Substitutions in a nanobody against a Bacteroides phage integrase family protein

Target sequence: MVPPCDYPFKEICTKPCKTVKRALDREQMVKLACLSLHSDAELKRSLDLFLFGFYAQGMAFVDIAYLKWKNISGNRIIYRRHKSKQLIQIVITPQIKSIIDEHGNNTNNAEEYVFSVIKNNANEYTQYRTALGRTNRHLKIISAKLKIDPPLTTYTARHTWATLAREYGAPVSAISAGLGHTKEEMTLVYLKELDLAPLHRINKMVNNLLERK

Starting nanobody (VHH) sequence: QVQLQESGGGTVQPGGSLKLSCSAAPESSGVISAMGWFRQAPGQEREFVAGIRWTPGSTYYADSVKGRFTISRDNAMNAVYLQMNSVKAEDTAVYYCAAQLDYSDVTKEEGYDYWGQGTQVTVSS

Here is the predicted structure of the unmutated complex.
């Protein structure tokens, strides 16, 4: 008998099998990071914002969209998550810096948005939602190019960051801090192996997993 | 606390070149967002010359120095350099290095938290 989820036409399933959101493995993330899209600027921008979320400790797309230049201080990004209001600090890695350098709105106004996902102050939430939909559409196209199933969404970057960090030995409390979780119970579910290594060192290690292999 | 040390000032002939340096102590690594050069000639207000951000790495120049001066920095953002080429008599001034901690307008004095003591540049034949 064929396992039900390995074969889409399973005849004995009495209700639809749910699509399980998955983290990508390291090999898949390397393929994404190395994908050449220089002939399609819109696709490349969406991929680069996805990778930014991954490199930036799983930053959610809403927080990427609302990121302002005032949130960048020295070599750090300091912001509050929209969902939890948790204060997050990220030390800027070369991978993070590269994406900001390429896609950042070059301005002297600290109140402007870094990535210009929101371009003006009229209906900011609508602009964010439109950009989210467009980005997910582009990620579906990219998923087809790389034969990734189910298709990527912007949330995949966050889940993949957490999963790879855990697989490469990060303690779950550090992962929870990086993700901005406010409840220690979420942390404890994952944290039997907690080692309190500095969060920057862990993020740098994860970012560097995608370099030259 | 950021302490800035300028060097490289001196006398140069019109059309000549000079390189100014400014360094911050190593413990300032990672707290500086931008560094800039300002200058003040006798009887004049202090004016912006050039600035550079760590992230996104952009450079800024006053119109009076574009094409003649180049600002650069080290990888750790602990030092900034001003290469002054094709200098003119009107470039004579005390040159001040400054450091900005929070992201602000690079061209405005009020955005800078720490200042060097200044180094004299004199353009004369």
């Amino acid at each position: 008998m064929v396992p039900p989820c390995d074969y889409p036409f399973k005849e004995i399933c009495t209700k639809p099998c749910k699509t399980v959101k998955r983290a990508l493995d390291r090999e898949q993330m390397v393929k994404l990071a190395c994908l050449s899209l220089h002939s399609d600027a819109e696709l490349k921008r969406s991929l680069d914002l996805f990778l930014f979320g991954f490199y930036a400790q799983g930053m959610a797309f809403v927080d990427i969209a609302y990121l302002k230049w005032k949130n960048i201080s020295g070599n750090r990004i300091i912001y509050r998550r929209h969902k939890s209001k948790q204060l997050i600090q990220i030390v800027i890695t070369p991978q993070i810096k590269s994406i900001i350098d390429e896609h950042g709105n070059n301005t002297n106004n600290a109140e402007e948005y870094v990535f210009s996902v929101i371009k003006n102050n009229a209906n900011e939430y609508t602009q964010y939602r439109t950009a989210l939909g467009r980005t997910n559409r582009h990620l579906k196209i990219i998923s087809a190019k790389l034969k990734i199933d189910p298709p990527l969404t912007t949330y995949t970057a966050r889940h993949t960051w957490a999963t790879l960090a855990r697989e490469y030995g990060a303690p779950v409390s550090a992962i929870s801090a990086g993700l901005g979780h406010t409840k220690e119970e979420m942390t404890l579910v994952y944290l039997k192996e907690l080692d309190l290594a500095p969060l920057h060192r862990i993020n740098k290690m994860v970012n560097n997993l995608l370099e030259r292999k | 606390q950021v302490q800035l040390q300028e060097s490289g000032g001196g006398t140069v002939q019109p059309g000549g070149s000079l390189k100014l340096s400014c360094s911050a102590a190593p413990e300032s690594s990672g707290v500086i967002s931008a560094m800039g050069w300002f200058r003040q000639a006798p009887g004049q207000e202090r004016e912006f010359v050039a600035g550079i951000r760590w992230t996104p790495g952009s450079t800024y120049y006053a119109d009076s120095v574009k094409g003649r001066f180049t600002i650069s920095r080290d990888n750790a953002m602990n030092a900034v350099y001003l290469q002054m080429n094709s200098v003119k008599a009107e470039d004579t001034a005390v040159y001040y290095c400054a450091a900005q901690l929070d992201y602000s307008d690079v061209t405005k004095e009020e955005g800078y938290d720490y200042w060097g003591q200044g180094t004299q540049v004199t353009v004369s034949s």

The site on this integrase family protein combined helical residues, including Trp69, Lys97, Ile100 and Asp101, with loop residues Ile72 to Asn75, Ile92 and Asn106 to Ala110. The starting binder reached it through all three complementarity-determining regions (CDRs). Numbering runs sequentially along each chain and follows no antibody scheme.

All structures and outcomes here came from computational prediction, and none from an assay. Each step was made on, and compared with, the best design so far, called the template.

1. The affinity of the p.Ser33Arg, p.Tyr103Arg variant was estimated to be far lower than the template's. In CDR1, Ser33 had hydrogen-bonded to the backbone of target Gly74. In CDR3, Tyr103 had rested against target Trp69 and Ala110 and bonded to the backbone of target Thr107. The variant could not be placed reliably. Two long cations may have suited these uncharged surfaces poorly, but their effects were not separable.

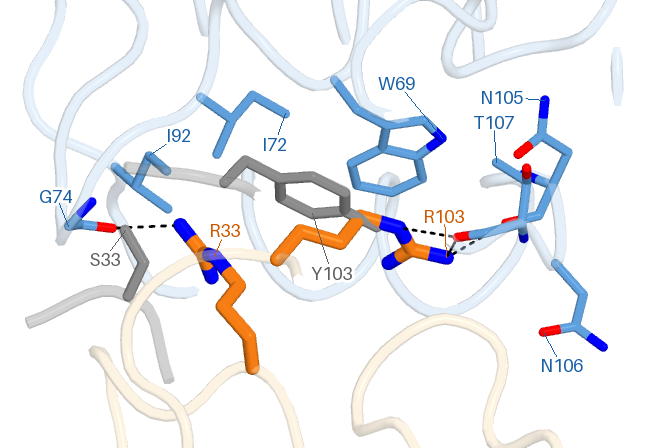
p.Ser33Arg and p.Tyr103Arg, with old side chains in gray, new ones in orange, and target residues including Trp69, Gly74 and Thr107 in blue. Each close-up shows one of several predicted models, with close polar atoms joined by dashes; the description keeps to bonds found in a majority of the models.

2. In the modelled complex, the p.Pro56Gln, p.Asp105Ser variant bound far less favorably than the template. Pro56 in CDR2 had lain against target Trp69, while Asp105 in CDR3 had touched and hydrogen-bonded to target Asn108. No dependable binding mode emerged. Losing the rigid proline ring, the carboxylate or both could have been responsible.

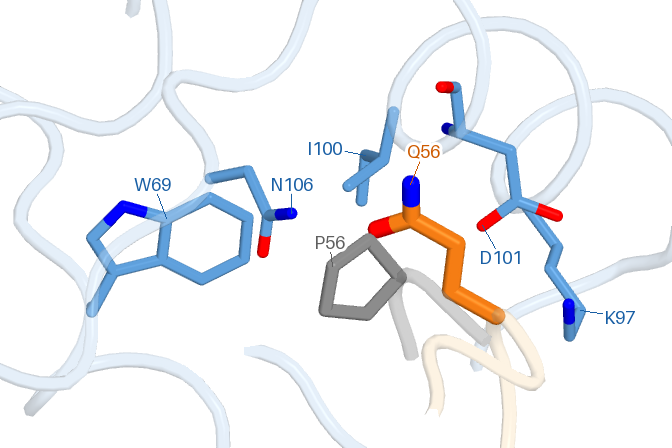
p.Pro56Gln laid onto the earlier pose, with target Trp69, Ile100 and Asp101.

3. With p.Ser33Tyr in place, the binder was predicted to fall far short of the template. Serine's small hydroxyl had reached the backbone of target Gly74, whereas tyrosine left the binder's position uncertain. There was probably too little room for a ring so close to the target's main chain.

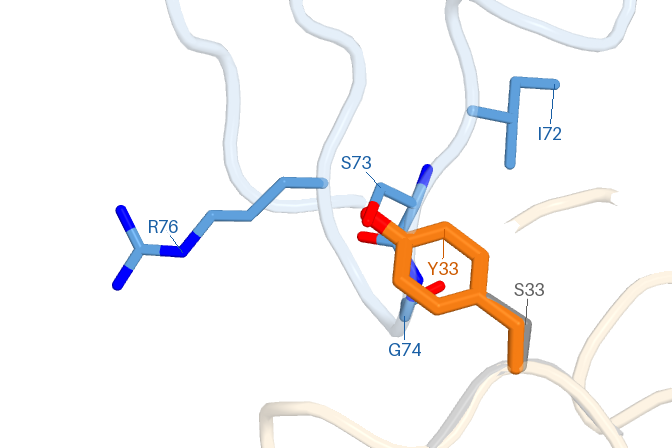
p.Ser33Tyr laid onto the earlier pose, with target Ile72, Ser73, Gly74 and Arg76.

4. Together, p.Ser33Asn and p.Val106His rendered the binder less potent in predicted binding. Asn33 kept the bond to the backbone of target Gly74 and added one to that of target Ile72. In CDR3, His106 hydrogen-bonded to target Asn108, which Val106 had held through its backbone. These contacts did not explain the loss, although new polar bonds need not repay the cost of shedding water.

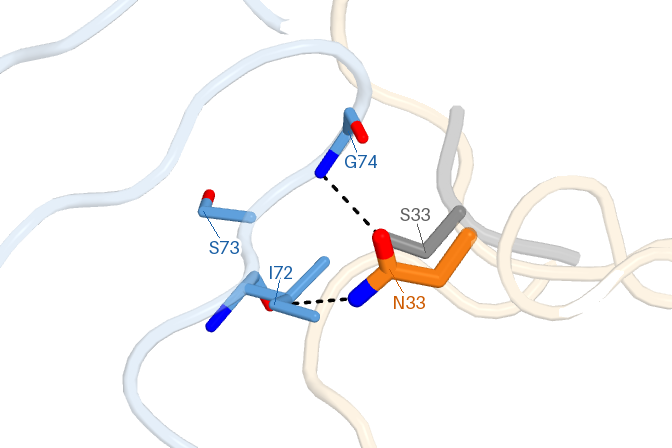
p.Ser33Asn beside target Ile72, Ser73 and Gly74.

5. Set against the template, the p.Gly30Arg variant was judged far worse in computed binding. The backbone-to-backbone hydrogen bond between this CDR1 position and target Asn75 survived, so the contacts offered no explanation. Glycine adopts backbone angles that other residues find costly, and the loop may have relied on that freedom.

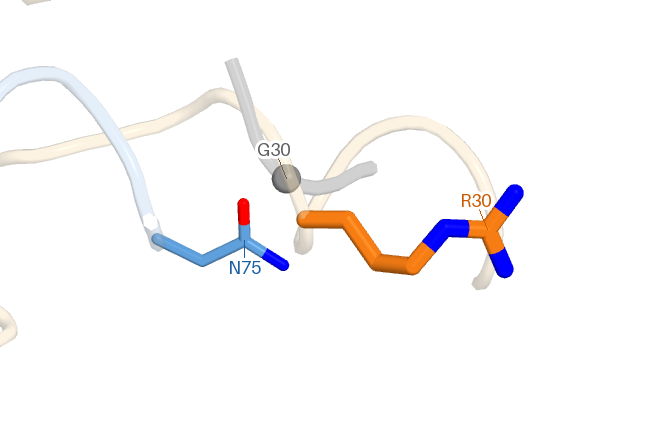
p.Gly30Arg beside target Asn75.

6. In prediction, p.Asp105Leu seemed to hurt binding badly. Aspartate had nestled against target Asn108 and hydrogen-bonded to it, and the leucine variant had no reliable placement. Leucine is similarly branched but its side chain cannot bond to an amide, which suggested that polarity mattered here.

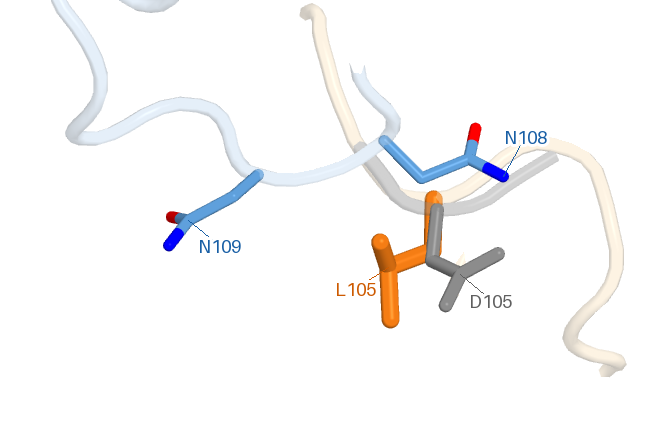
p.Asp105Leu laid onto the earlier pose, with target Asn108 and Asn109.

7. The affinity of the p.Ser104Asp variant was estimated to be lower than the template's. This CDR3 position only grazed target Asn108 with either side chain. Elsewhere, binder Tyr60 lost its hydrogen bond to target Asn106. An extra charge between binder Asp102 and Asp105 may have disturbed the loop and, through it, the wider interface.

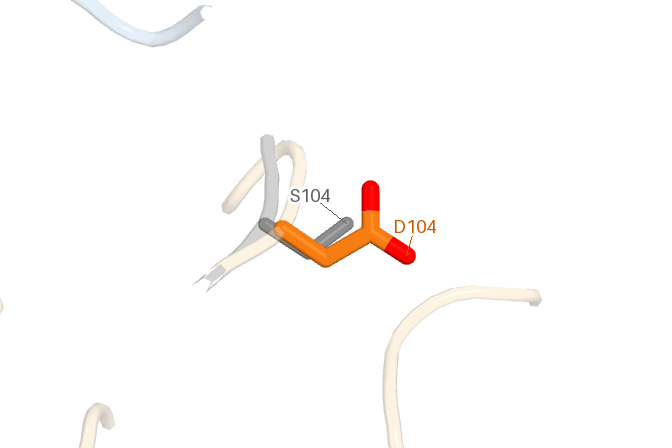
p.Ser104Asp, with no target residue near enough to draw.

8. When the complex was modelled, the p.Gly30Ser, p.Tyr103Met variant bound much less favorably than the template. Gly30 had bonded to target Asn75, and Tyr103 had met target Trp69, Thr107 and Ala110. The variant gave no trustworthy arrangement. Glycine's flexibility and tyrosine's ring and hydroxyl went together, so neither substitution could be blamed alone.

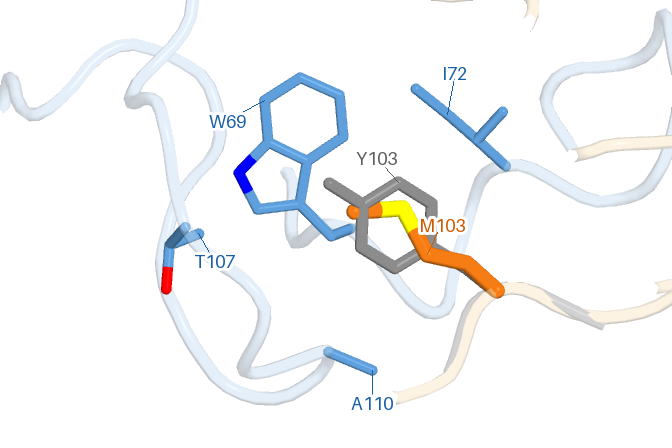
p.Tyr103Met among target Trp69, Ile72, Thr107 and Ala110.

9. Carrying p.Gly30Thr, the binder was expected to underperform the template by a wide margin. Thr30 lost the backbone bond to target Asn75 and made no lasting contact. Binder Val31 settled against target Gly74 and Asn75, and binder Tyr60 switched its hydrogen bond from target Asn106 to the backbone of target Thr107. A beta-branched residue probably reshaped CDR1 at a cost these contacts did not recover.

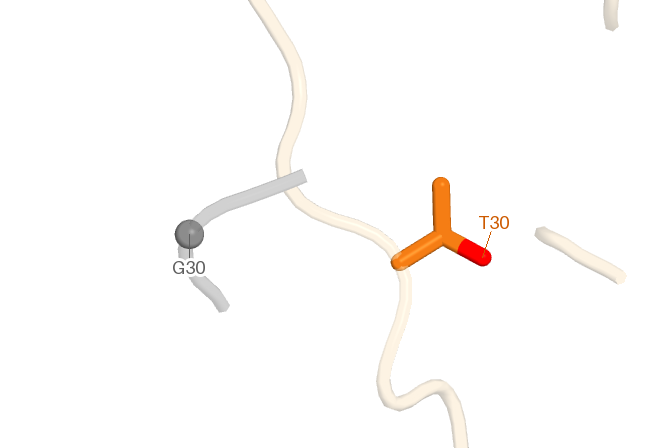
p.Gly30Thr, with the old binder laid onto the new pose and no target residue within drawing range.

10. The pair p.Asp102Asn and p.Tyr103Trp made the binder more potent in predicted binding. In CDR3, Asn102 kept aspartate's hydrogen bond to target Ser73. Trp103 still met target Trp69 and Ala110 but also spread over target Ile72, Thr107 and Asn108, and a backbone-to-backbone bond with target Ile72 replaced tyrosine's bond to target Thr107. Binder Ser58 lost its bond to target Asn106. The broader indole plausibly filled this patch better, though neither substitution was tested alone. Both entered the template.

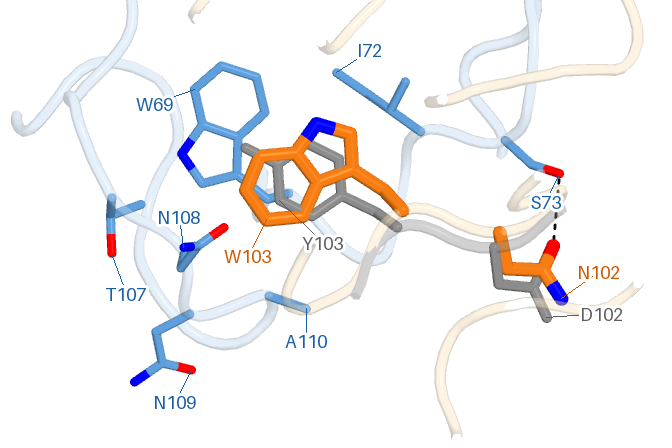
p.Asp102Asn and p.Tyr103Trp with target Trp69, Ile72, Ser73 and Thr107 to Ala110.

11. Compared with the new template, the p.Thr55Ile, p.Asp105Ser variant was judged about equivalent in computed binding. In CDR2, Thr55 had touched target Ile72 and Lys97 and hydrogen-bonded to target Asp101. Ile55 traded that bond for added packing against target Ile92 and Ile100. Ser105 kept the bond to target Asn108 without the packing, and the binder's own Thr107 gained a bond to that residue. The substitutions may have been individually neutral or may have offset each other. Neither was kept.

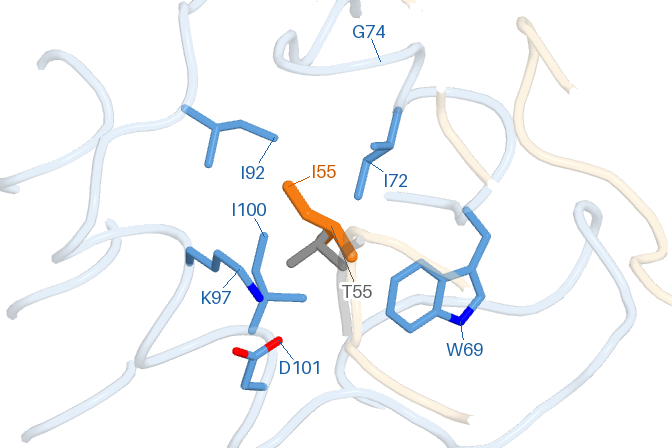
p.Thr55Ile among target Ile72, Ile92, Lys97, Ile100 and Asp101.

12. As modelled, p.Asp105Lys seemed to hurt binding. Lysine still leaned on target Asn108 but no longer hydrogen-bonded to it. New bonds from binder Ser58 to target Asn106 and from binder Thr107 to target Asn108 did not compensate. As with leucine, the missing bond at position 105 was a plausible cause, and charge reversal may have contributed.

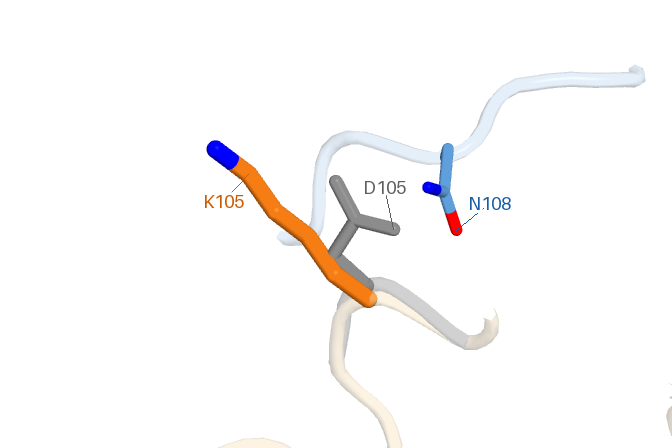
p.Asp105Lys beside target Asn108.

13. The estimated affinity of the p.Gly30Leu variant lay far below the template's. Leu30 gave up the backbone bond to target Asn75 and found no stable partner, while binder Ser33 lost its bond to target Gly74. Binder Val31 and Trp103 picked up contacts with target Asn75 and Asn109, respectively. Charged, polar and nonpolar replacements had now all fared badly, pointing to a need for glycine itself.

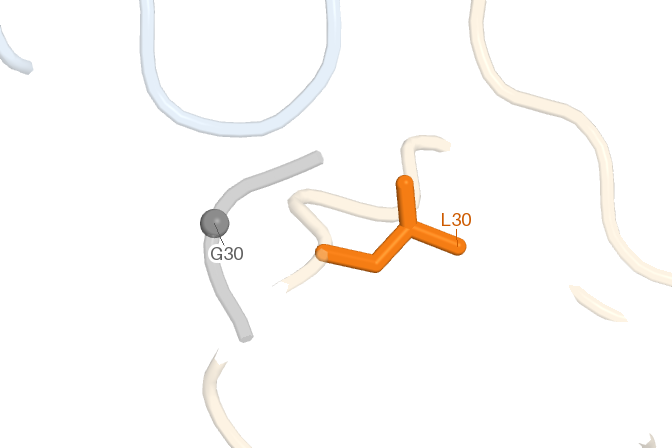
p.Gly30Leu, with the old binder laid onto the new pose and no target residue close enough to show.

14. In the modelled complex, the p.Leu101Glu variant bound more favorably than the template. This CDR3 position made the same backbone-to-backbone bond with target Gly74 as before. Elsewhere, binder Pro56 came against target Asp101, binder Gly57 bonded to that aspartate through its backbone, and binder Ser33 went from hydrogen bonding to packing at target Gly74. Glutamate gained no contact of its own, so its benefit may have been indirect. It was carried forward.

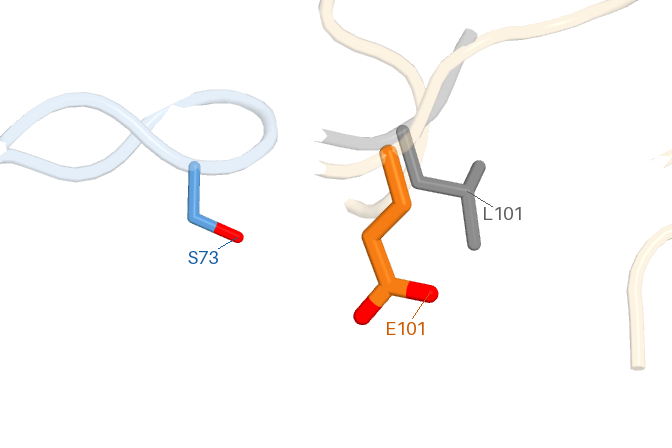
p.Leu101Glu beside target Ser73.

15. With p.Pro56Arg in place, the binder was predicted to underperform the template. Proline had sat against target Trp69 and Asp101, whereas arginine bonded to the backbones of target Glu102 and Gly104 and touched target Asn106. The binder shifted, and its Val31, Arg53 and Ser58 gained bonds to target Lys97, Thr107 and Asn106, respectively. Meanwhile, its Gly30 and Trp54 lost their backbone bonds to target Asn75 and Lys97, and its Ser33 left target Gly74. Compact proline probably supported the earlier seating better.

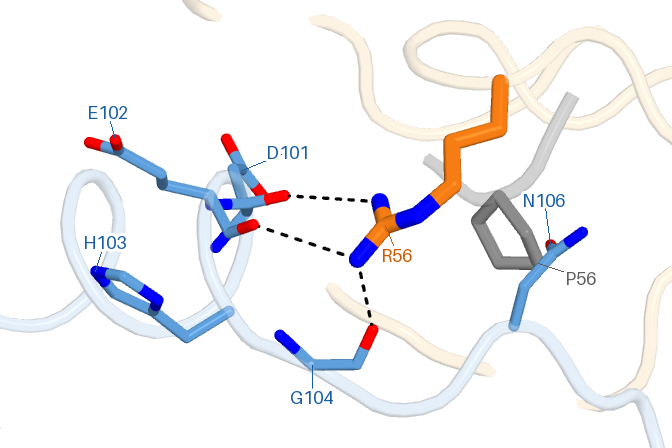
p.Pro56Arg, with the old binder laid onto the new pose, near target Asp101 to Gly104 and Asn106.

16. The p.Thr55Asn substitution left the binder less potent in computed binding. In this template, Thr55 had contacted target Ile92 and Ile100, and Asn55 retained only the former. Binder Trp103 lost its backbone bond with target Ile72, while binder Ser33 reverted from packing to hydrogen bonding at target Gly74. An amide likely suited the two isoleucines less well than threonine's methyl group.

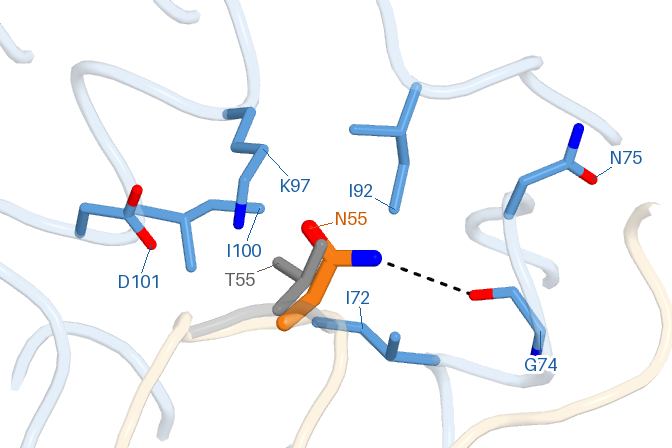
p.Thr55Asn among target Ile72, Ile92, Lys97 and Ile100.

17. Weighed against the template, the p.Met35Phe variant was judged better in predicted binding. Neither side chain at this CDR1 position made steady contact with the target. Binder Trp54 gained packing against target Asn75 and Ile92, as did binder Thr55 against target Lys97, while binder Pro56 and Gly57 let go of target Asp101. Phenylalanine may have repositioned CDR2 from within the nanobody. The substitution was kept.

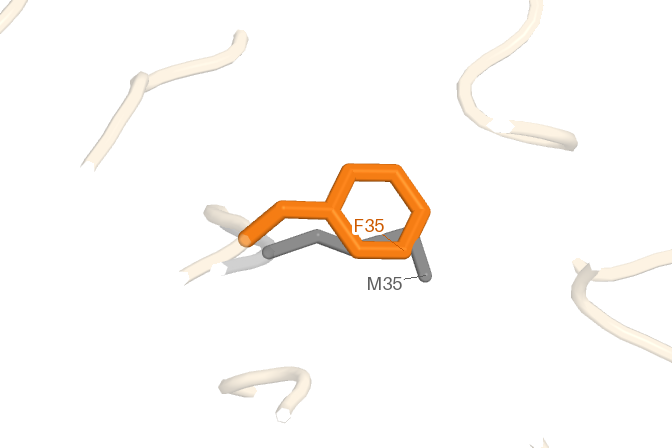
p.Met35Phe, with no target residue near enough to draw.

The best design came from step 17 and carried p.Met35Phe, p.Leu101Glu, p.Asp102Asn and p.Tyr103Trp. Its predicted binding was far better than the starting nanobody's, and its interface was modelled with confidence.

Final sequence: QVQLQESGGGTVQPGGSLKLSCSAAPESSGVISAFGWFRQAPGQEREFVAGIRWTPGSTYYADSVKGRFTISRDNAMNAVYLQMNSVKAEDTAVYYCAAQENWSDVTKEEGYDYWGQGTQVTVSS

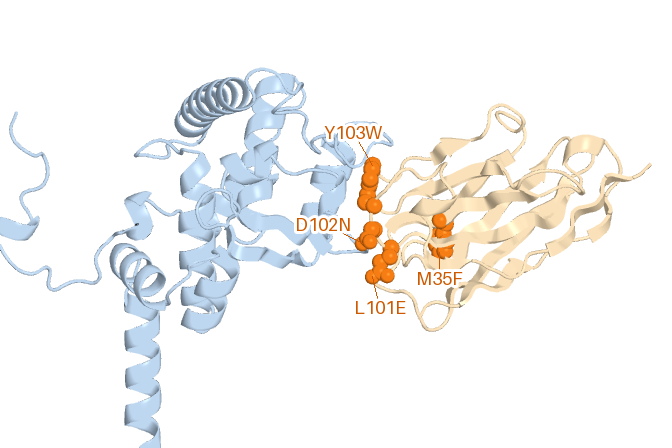
The whole final complex, with the target in pale blue, the binder in pale orange and side chains that differ from the start as orange spheres.

The predictions favored a binder that paired with the target's loop backbone while covering the nonpolar surface nearby. Binder Gly30 and Glu101 made main-chain bonds to target Asn75 and Gly74, respectively. A broad aromatic, Trp103, covered target Trp69, Ile72 and Ala110, and was favored together with a polar Asn102 facing target Ser73. In CDR2, Trp54, a partly nonpolar Thr55 and a compact Pro56 between them met target Ile92, Lys97, Ile100 and Trp69. Target Asn108 gathered binder Arg53, Tyr60, Asp105 and Val106, with position 105 appearing to need a short hydrogen-bonding side chain. Glutamate at binder position 101 and phenylalanine at 35 were preferred despite adding no direct contact.

On the binder, the predictions argued against replacing Gly30, adding bulk at 33, or placing asparagine at 55, arginine at 56, aspartate at 104, or leucine or lysine at 105.